Fitting a Nanobody to a DUF1569 Domain-Containing Protein

This site on a DUF1569 domain-containing protein poses a mixed chemical problem. Proline-rich loops and nonpolar side chains lie beside histidines and positively charged groups, so a binder must cover greasy surface without stranding polar atoms away from water. All structures and binding outcomes described here are computational predictions, not measurements.

The target sequence is MKSLFDKSSRESLIQRMQKLDAQTPPKWGKFNSGQMLAHLSDSLRMAQGKLSVAPRISPLRIWPINSLIIYWMPFPKGAPTAPELISRPAGSIDQERTDLAGLIDEFSTRSSQTDWPEHPAFGRLNAQDWSVLAYKHIDHHLTQFGV

The starting nanobody is QVQLVESGGGLVQPGGSLRLSCAASGSSSGAVLWGWYRQAPGKQRELVAHILSGGITAYADSVKGRFTISRDNAKNTVYLQMNSLKPEDTAVYYCNEYTLRELFAFFEGEDPNTSWGQGTQVTVSS

Predicted starting complex, target first:
């Protein structure tokens, strides 16, 4: 199973990130590549508890819907993105790539953590759930940009 | 554009039963999940039950064994059978439906719950 705790999964994501430049167009949606990387960085900051996103009334908070979304259902193209997770102007593509790589590495050190922040849509998640969600999210947006 | 209309609420004594209906009208495609929510005065809206297009159901712990969600595909109607009602079940009940894209909009931190119906009042009182 692909996750941010899996080294080969992280290496694959990082290699895909190297293929982006500032002019790489999205296959769908309104992001440019720098904004997309910044969005992913902010999602990982949310997982650290360093960025707050308002809780949602959500069907994803209850079993088995949560598990189906996290582990089984594919992420559909064109899903909208929360305004709170686009909270700042993006820096240069090189800086955003470096920042995201650092956040992925930091995430990988937390496989034994038990006090994760509450997800705004899923509510309470364990380390494995967070790691699979994070991989799935990064993979989705890299795919959005054809890499 | 889908419009959802809740009905079937009323006043009932503790231990009684009610059956709620949620009818969908207008243009609709791709919904894969239907759910019931409720909101008591002064409280946040909470999930009660949901059903997937494949028939998988899920329930809040507070209603398990007492409530049953079902769907009639031919009538495009979702039902909530409520048995053994308690005063704590007193609330306005709302339904909603979601496409797969909308479920993943929650994942991205969006709130696809942009329009709720008027709901249907359930009051459990002696």
């Amino acid at each position: 199973m692909k996750s941010l705790f899996d080294k080969s999964s992280r290496e694959s994501l990082i290699q895909r990130m190297q293929k982006l430049d500032a002019q790489t167009p999205p296959k769908w949606g309104k992001f440019n590549s720098g904004q997309m990387l910044a969005h992913l960085s902010d999602s990982l900051r949310m997982a650290q508890g360093k960025l707050s996103v308002a809780p949602r009334i959500s069907p994803l908070r209850i079993w088995p819907i949560n598990s189906l979304i996290i582990y089984w259902m594919p992420f559909p193209k064109g899903a909208p993105t929360a305004p709170e997770l686009i909270s700042r102007p993006a820096g240069s593509i090189d800086q955003e790539r470096t920042d995201l790589a650092g956040l992925i590495d930091e995430f990988s050190t937390r496989s034994s953590q038990t006090d994760w922040p509450e997800h705004p849509a899923f509510g309470r998640l364990n380390a494995q759930d967070w790691s699979v969600l994070a991989y799935k999210h990064i993979d989705h947006h890299l795919t959005q940009f054809g890499v | 554009q889908v419009q959802l209309v809740e009905s079937g609420g009323g006043l009932v004594q503790p231990g009684g039963s009610l059956r709620l209906s949620c009818a969908a009208s207008g243009s609709s495609s791709g919904a894969v999940l239907w759910g019931w929510y409720r909101q008591a005065p002064g409280k946040q809206r909470e999930l009660v039950a949901h059903i997937l297009s494949g028939g998988i159901t899920a329930y809040a712990d507070s209603v398990k064994g007492r409530f049953t969600i079902s769907r009639d595909n031919a009538k495009n109607t979702v039902y909530l059978q409520m048995n053994s009602l308690k005063p704590e079940d007193t609330a306005v009940y709302y339904c909603n439906e979601y496409t797969l894209r909308e479920l993943f909009a929650f994942f991205e931190g969006e709130d696809p719950n942009t329009s709720w119906g008027q709901g249907t009042q359930v009051t459990v009182s002696s």

Numbering runs sequentially along each chain, without an antibody scheme. Edited residues belong to the binder, and the partners they touch belong to the target. Each round modifies the current lead, initially the starting nanobody, and is compared with it.

Round 1 makes p.Arg101Lys and p.Glu110Phe in the binder's CDR3 loop. Arg101 touches target Pro76 and hydrogen-bonds to the Gly78 backbone, while Glu110 lies against Pro80 and Thr81. The calculation favors the pair, which becomes the current lead. Lys101 keeps its neighbors but loses the hydrogen bond, and Phe110 extends to Ala82 and Leu85. A ring probably suits this largely nonpolar patch better than a carboxylate, though neither edit is tested alone.

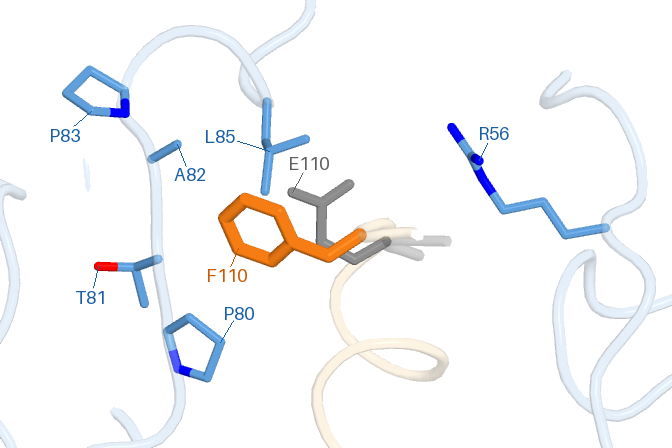
The p.Glu110Phe edit near target Pro80, Ala82 and Leu85, with the old side chain gray, the new one orange and target residues blue. Dashes in these pictures mark polar contacts in a single prediction; only those that persist from model to model count as bonds in the text.

Round 2 combines p.Phe104Tyr and p.Phe106Leu in CDR3. Phe104 sits among target Ile69, Met73 through Pro76, and Lys136, while Phe106 covers Ser58 through Leu60. The variant is strongly disfavored. Tyr104 gains hydrogen bonds to Lys136 and the backbones of Ile69 and Met73, but Leu106 reaches only Pro59. The new bonds may not repay the burial of a hydroxyl and the lost packing.

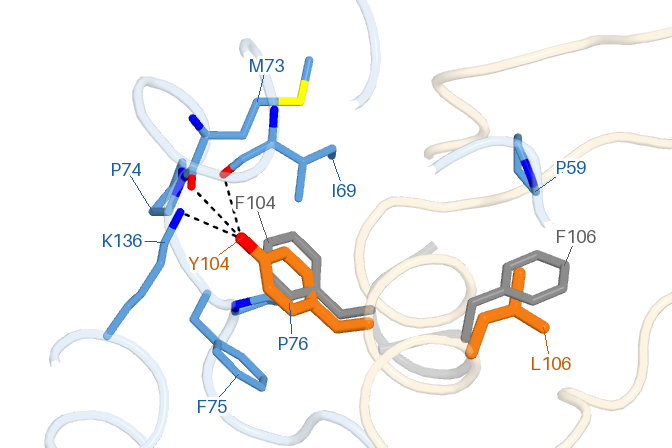
The p.Phe104Tyr and p.Phe106Leu edits with target Pro59, Ile69, Met73 and Lys136.

Round 3 introduces p.Lys101Trp, where lysine meets target Pro76 and Gly78. The calculation disfavors it. Tryptophan adds Ala79 and Pro80, but binder Ile56 loses Pro64 and binder Leu100 loses Met73. The bulky ring may gain local contact by shifting the rest of the interface.

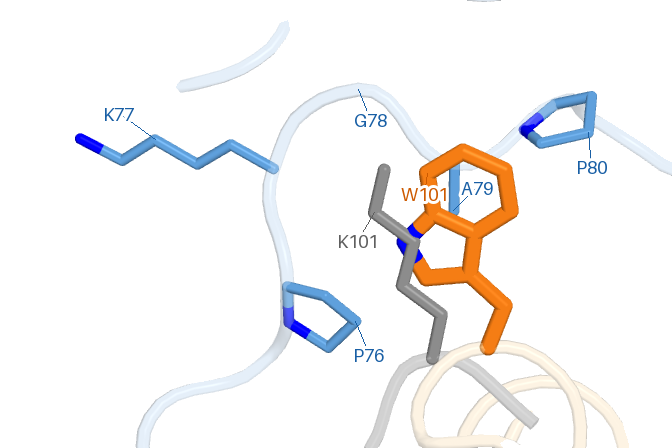
The p.Lys101Trp edit beside target Pro76 through Pro80.

Round 4 pairs p.Leu100Pro with p.Phe110Glu. Leu100, also in CDR3, touches target Met73 and Pro76, and Phe110 spans Pro80 through Ala82 and Leu85. This combination is disfavored. Pro100 retains the same partners, whereas Glu110 keeps only Ala82 and adds a backbone hydrogen bond to Arg56. Lost nonpolar coverage would agree with round 1, although proline may also strain the loop.

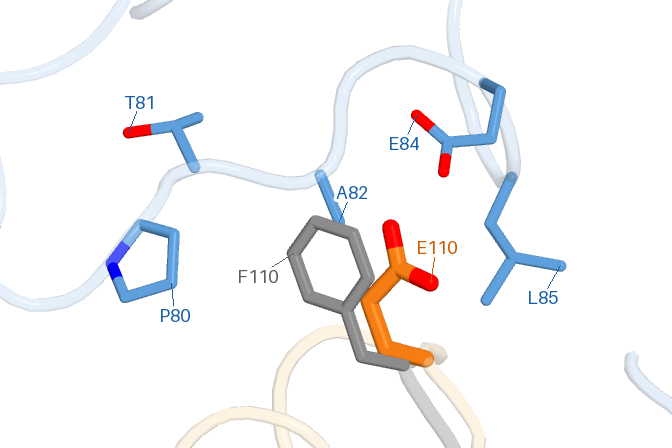
The p.Phe110Glu edit near target Pro80, Ala82 and Leu85.

Round 5 makes p.Ile56Val in CDR2 and p.Leu103Lys in CDR3. Ile56 contacts target Pro64 and Leu68, and Leu103 contacts Leu60 and Ile69. The calculation strongly disfavors the pair and cannot place the binder reliably. Putting a charge against those aliphatic partners is a plausible cause, but the shorter valine could contribute.

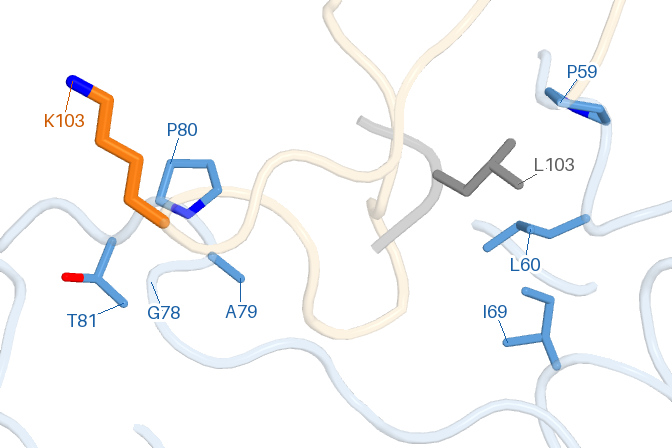
The p.Leu103Lys edit, overlaid on the earlier design's pose, near target Leu60 and Ile69.

Round 6 tries p.Phe107Thr, replacing a CDR3 ring that touches target Phe75, Phe122, Leu133 and His137. The calculation is essentially indifferent, and the current lead stays. Thr107 retains only Phe122, which suggests that the large ring is dispensable despite its broad reach.

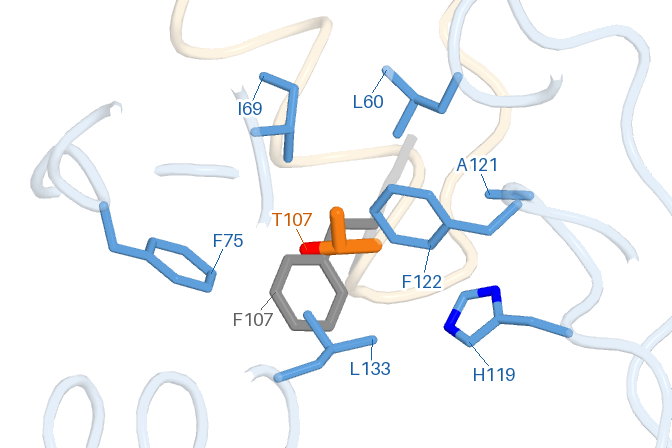
The p.Phe107Thr edit among target Phe75, Phe122 and Leu133.

Round 7 brings p.Leu103Glu and p.Phe104Met. The old side chains together cover target Leu60, Ile69, Met73 through Pro76, and Lys136. The result is heavily disfavored, with no dependable binding arrangement. As in round 5, a charge at binder position 103 may be costly to bury, though losing the neighboring ring could matter too.

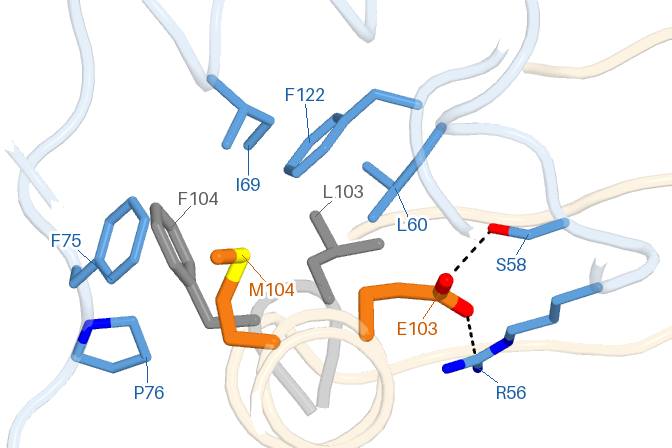
The p.Leu103Glu and p.Phe104Met edits with target Leu60, Ile69 and Phe75.

Round 8 applies p.Leu52Lys to a CDR2 leucine touching target Met73. It is disfavored by the calculation. Lys52 reaches Leu68 as well as Met73, but binder Leu47 and Ile56 lose contacts. Lysine's hydrocarbon stem can lie along this patch, while its charged tip is probably a poor match.

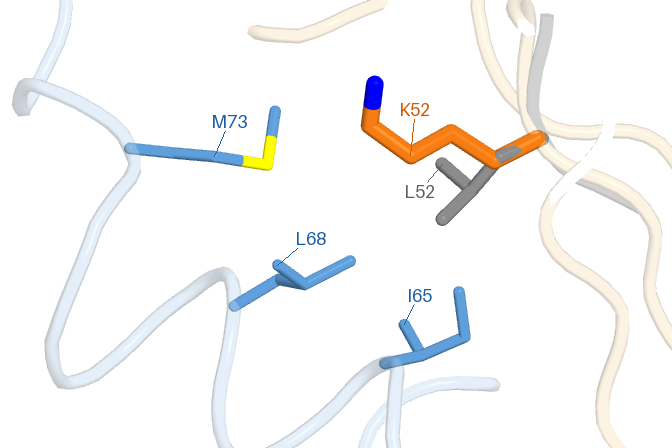
The p.Leu52Lys edit beside target Ile65, Leu68 and Met73.

Round 9 joins p.Leu100Arg and p.Phe106Trp. Leu100 rests against target Met73 and Pro76, and Phe106 against Ser58 through Leu60. The pair comes out about even and is not carried forward. Arg100 keeps only Pro76, while Trp106 preserves the old ring's partners. Position 106 seems to accept another aromatic residue, unless opposing effects cancel.

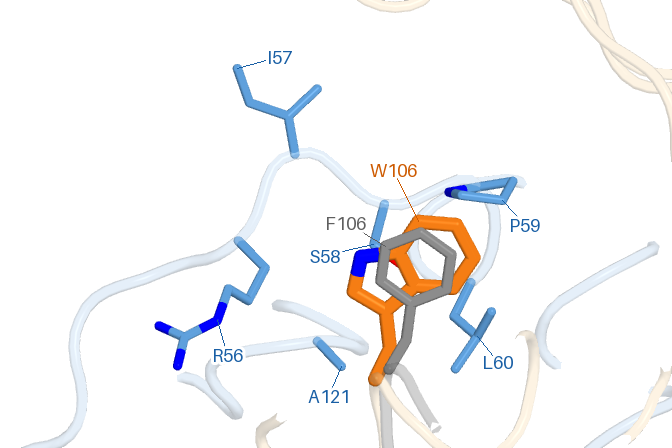
The p.Phe106Trp edit along target Ser58, Pro59 and Leu60.

Round 10 makes p.Leu52Arg and p.Gly109Arg. Leu52 touches target Met73, and the backbone of Gly109, in CDR3, hydrogen-bonds to target Arg56. The calculation strongly disfavors this variant and yields no trustworthy complex. Charge on a greasy patch, repulsion from Arg56 and loss of glycine's flexibility are all possible causes.

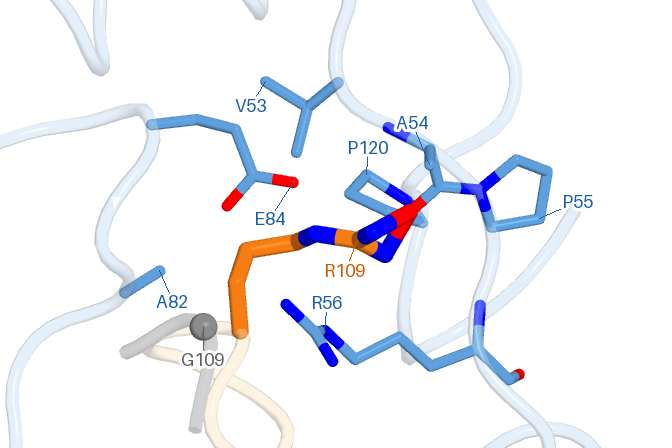
The p.Gly109Arg edit near target Pro55, Arg56 and Glu84.

Round 11 tests p.Ala58Val in CDR2, where alanine meets target Ile62 and Ile65. The edit is disfavored. Although larger, valine touches only Ile62, so its branched side chain may not fit the space that a methyl group occupies comfortably.

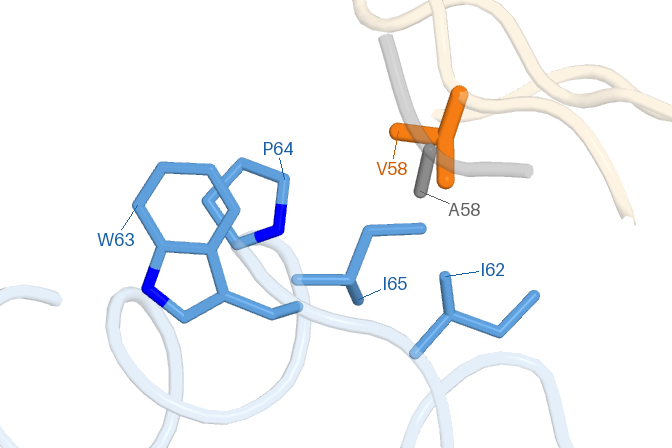
The p.Ala58Val edit beside target Ile62 through Ile65.

Round 12 introduces p.Gly109Pro at the glycine whose backbone bonds to target Arg56. The calculation disfavors it by a wide margin. Pro109 keeps that bond and adds contact with His39, so its own contacts do not explain the result. The loop may need a backbone shape that glycine allows, which would also fit round 10.

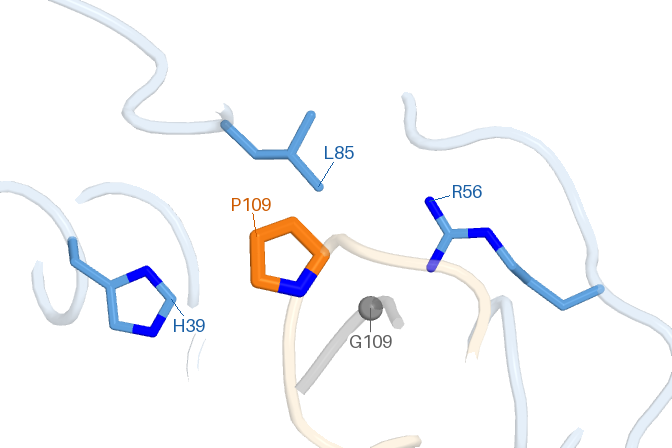
The p.Gly109Pro edit with target His39, Arg56 and Leu85.

Round 13 makes p.Leu52Phe, replacing the leucine that touches target Met73. It is favored and joins the current lead. Phe52 spans Ile65, Leu68 and Met73. The ring probably covers this nonpolar patch more fully than leucine, without the charge of lysine or arginine.

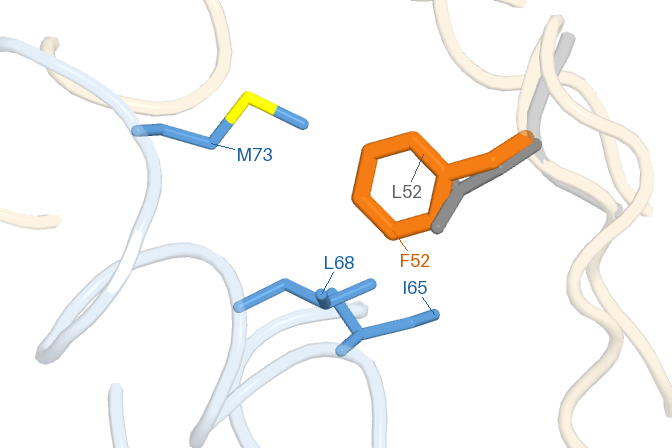
The p.Leu52Phe edit beside target Ile65, Leu68 and Met73.

Round 14 combines p.Tyr98Asn and p.Phe107Ile in CDR3. Tyr98 touches target Pro59, and Phe107 meets Phe75, Phe122, Leu133 and His137. The calculation favors the pair, and both edits are carried forward. Asn98 only grazes Pro59, while Ile107 keeps Phe122 and Leu133 and gains Leu60. Nearby, binder Asp111 regains contact with target Arg56. A compact hydrophobic residue may let the loop settle better, but the credit cannot be divided between the edits.

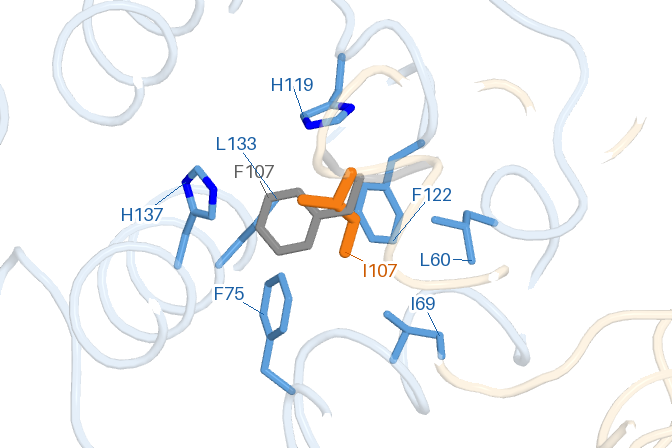
The p.Phe107Ile edit among target Leu60, Phe122 and Leu133.

Round 15 tries p.Phe104Arg with p.Ile107Leu. Phe104 lies against target Ile69 and Met73 through Pro76, and Ile107 against Leu60, Phe122 and Leu133. This variant is strongly disfavored. Arg104 hydrogen-bonds to the Pro74 backbone but leaves Ile69 and Phe75, which Leu107 now touches in place of Leu60 and Leu133. As in round 2, polar bonding may be a poor substitute for phenylalanine's fit, though a second edit again clouds the comparison.

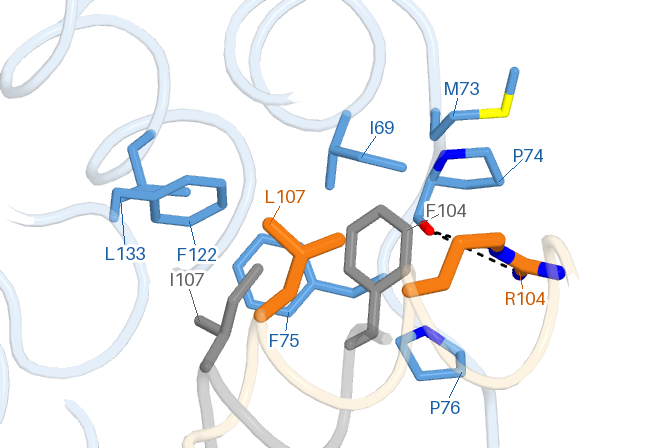
The p.Phe104Arg and p.Ile107Leu edits with target Ile69, Pro74, Phe75 and Phe122.

Round 16 makes p.Phe106Leu and p.Phe110Leu. The rings cover target Ser58 through Leu60 and Pro80 through Ala82, respectively. The calculation disfavors the change. Leu106 holds only Leu60, while Leu110 touches Pro80 and Leu85 and forms a backbone hydrogen bond to Arg56. Leucine is still hydrophobic, but it probably covers these stretches less well than a flat ring.

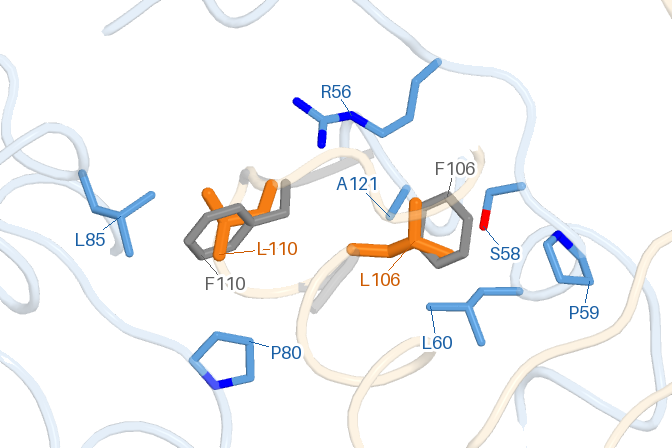
The p.Phe106Leu and p.Phe110Leu edits near target Arg56, Leu60, Pro80 and Leu85.

The best design overall comes from round 14 and carries p.Leu52Phe, p.Tyr98Asn, p.Arg101Lys, p.Phe107Ile and p.Glu110Phe. The calculation strongly favors it over the start and models its interface with confidence.

Its sequence is QVQLVESGGGLVQPGGSLRLSCAASGSSSGAVLWGWYRQAPGKQRELVAHIFSGGITAYADSVKGRFTISRDNAKNTVYLQMNSLKPEDTAVYYCNENTLKELFAFIEGFDPNTSWGQGTQVTVSS

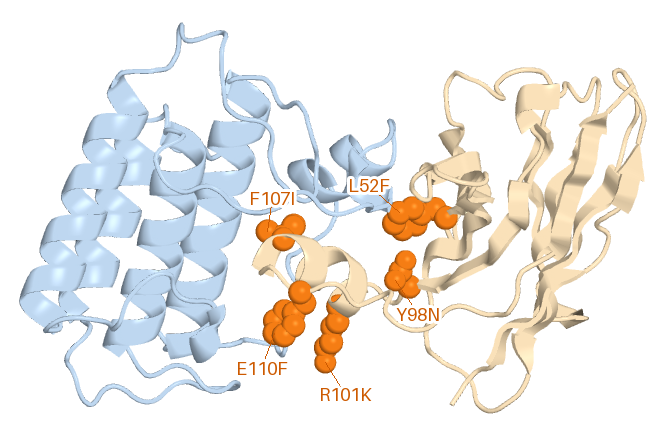
The whole final complex, with the target pale blue, the binder pale orange and side chains that differ from the start as orange spheres.

For this target, the predictions favor a broad nonpolar surface with a few well-placed polar groups. On the binder, that means phenylalanine at 52, 104 and 110, an aromatic ring at 106, leucine at 103 and a side chain such as isoleucine at 107. The preference at 52 is the best isolated, while the others rest mainly on paired edits. Binder Glu108 hydrogen-bonds to target His39, His137 and His141, and binder Asp111 forms a salt bridge with target Arg56, although neither is tested by an edit. The predictions also favor keeping the binder's small Ala58 and flexible Gly109, and avoiding tryptophan at 101, charge at 52 or 103, and polar replacements at 104, even those that add hydrogen bonds.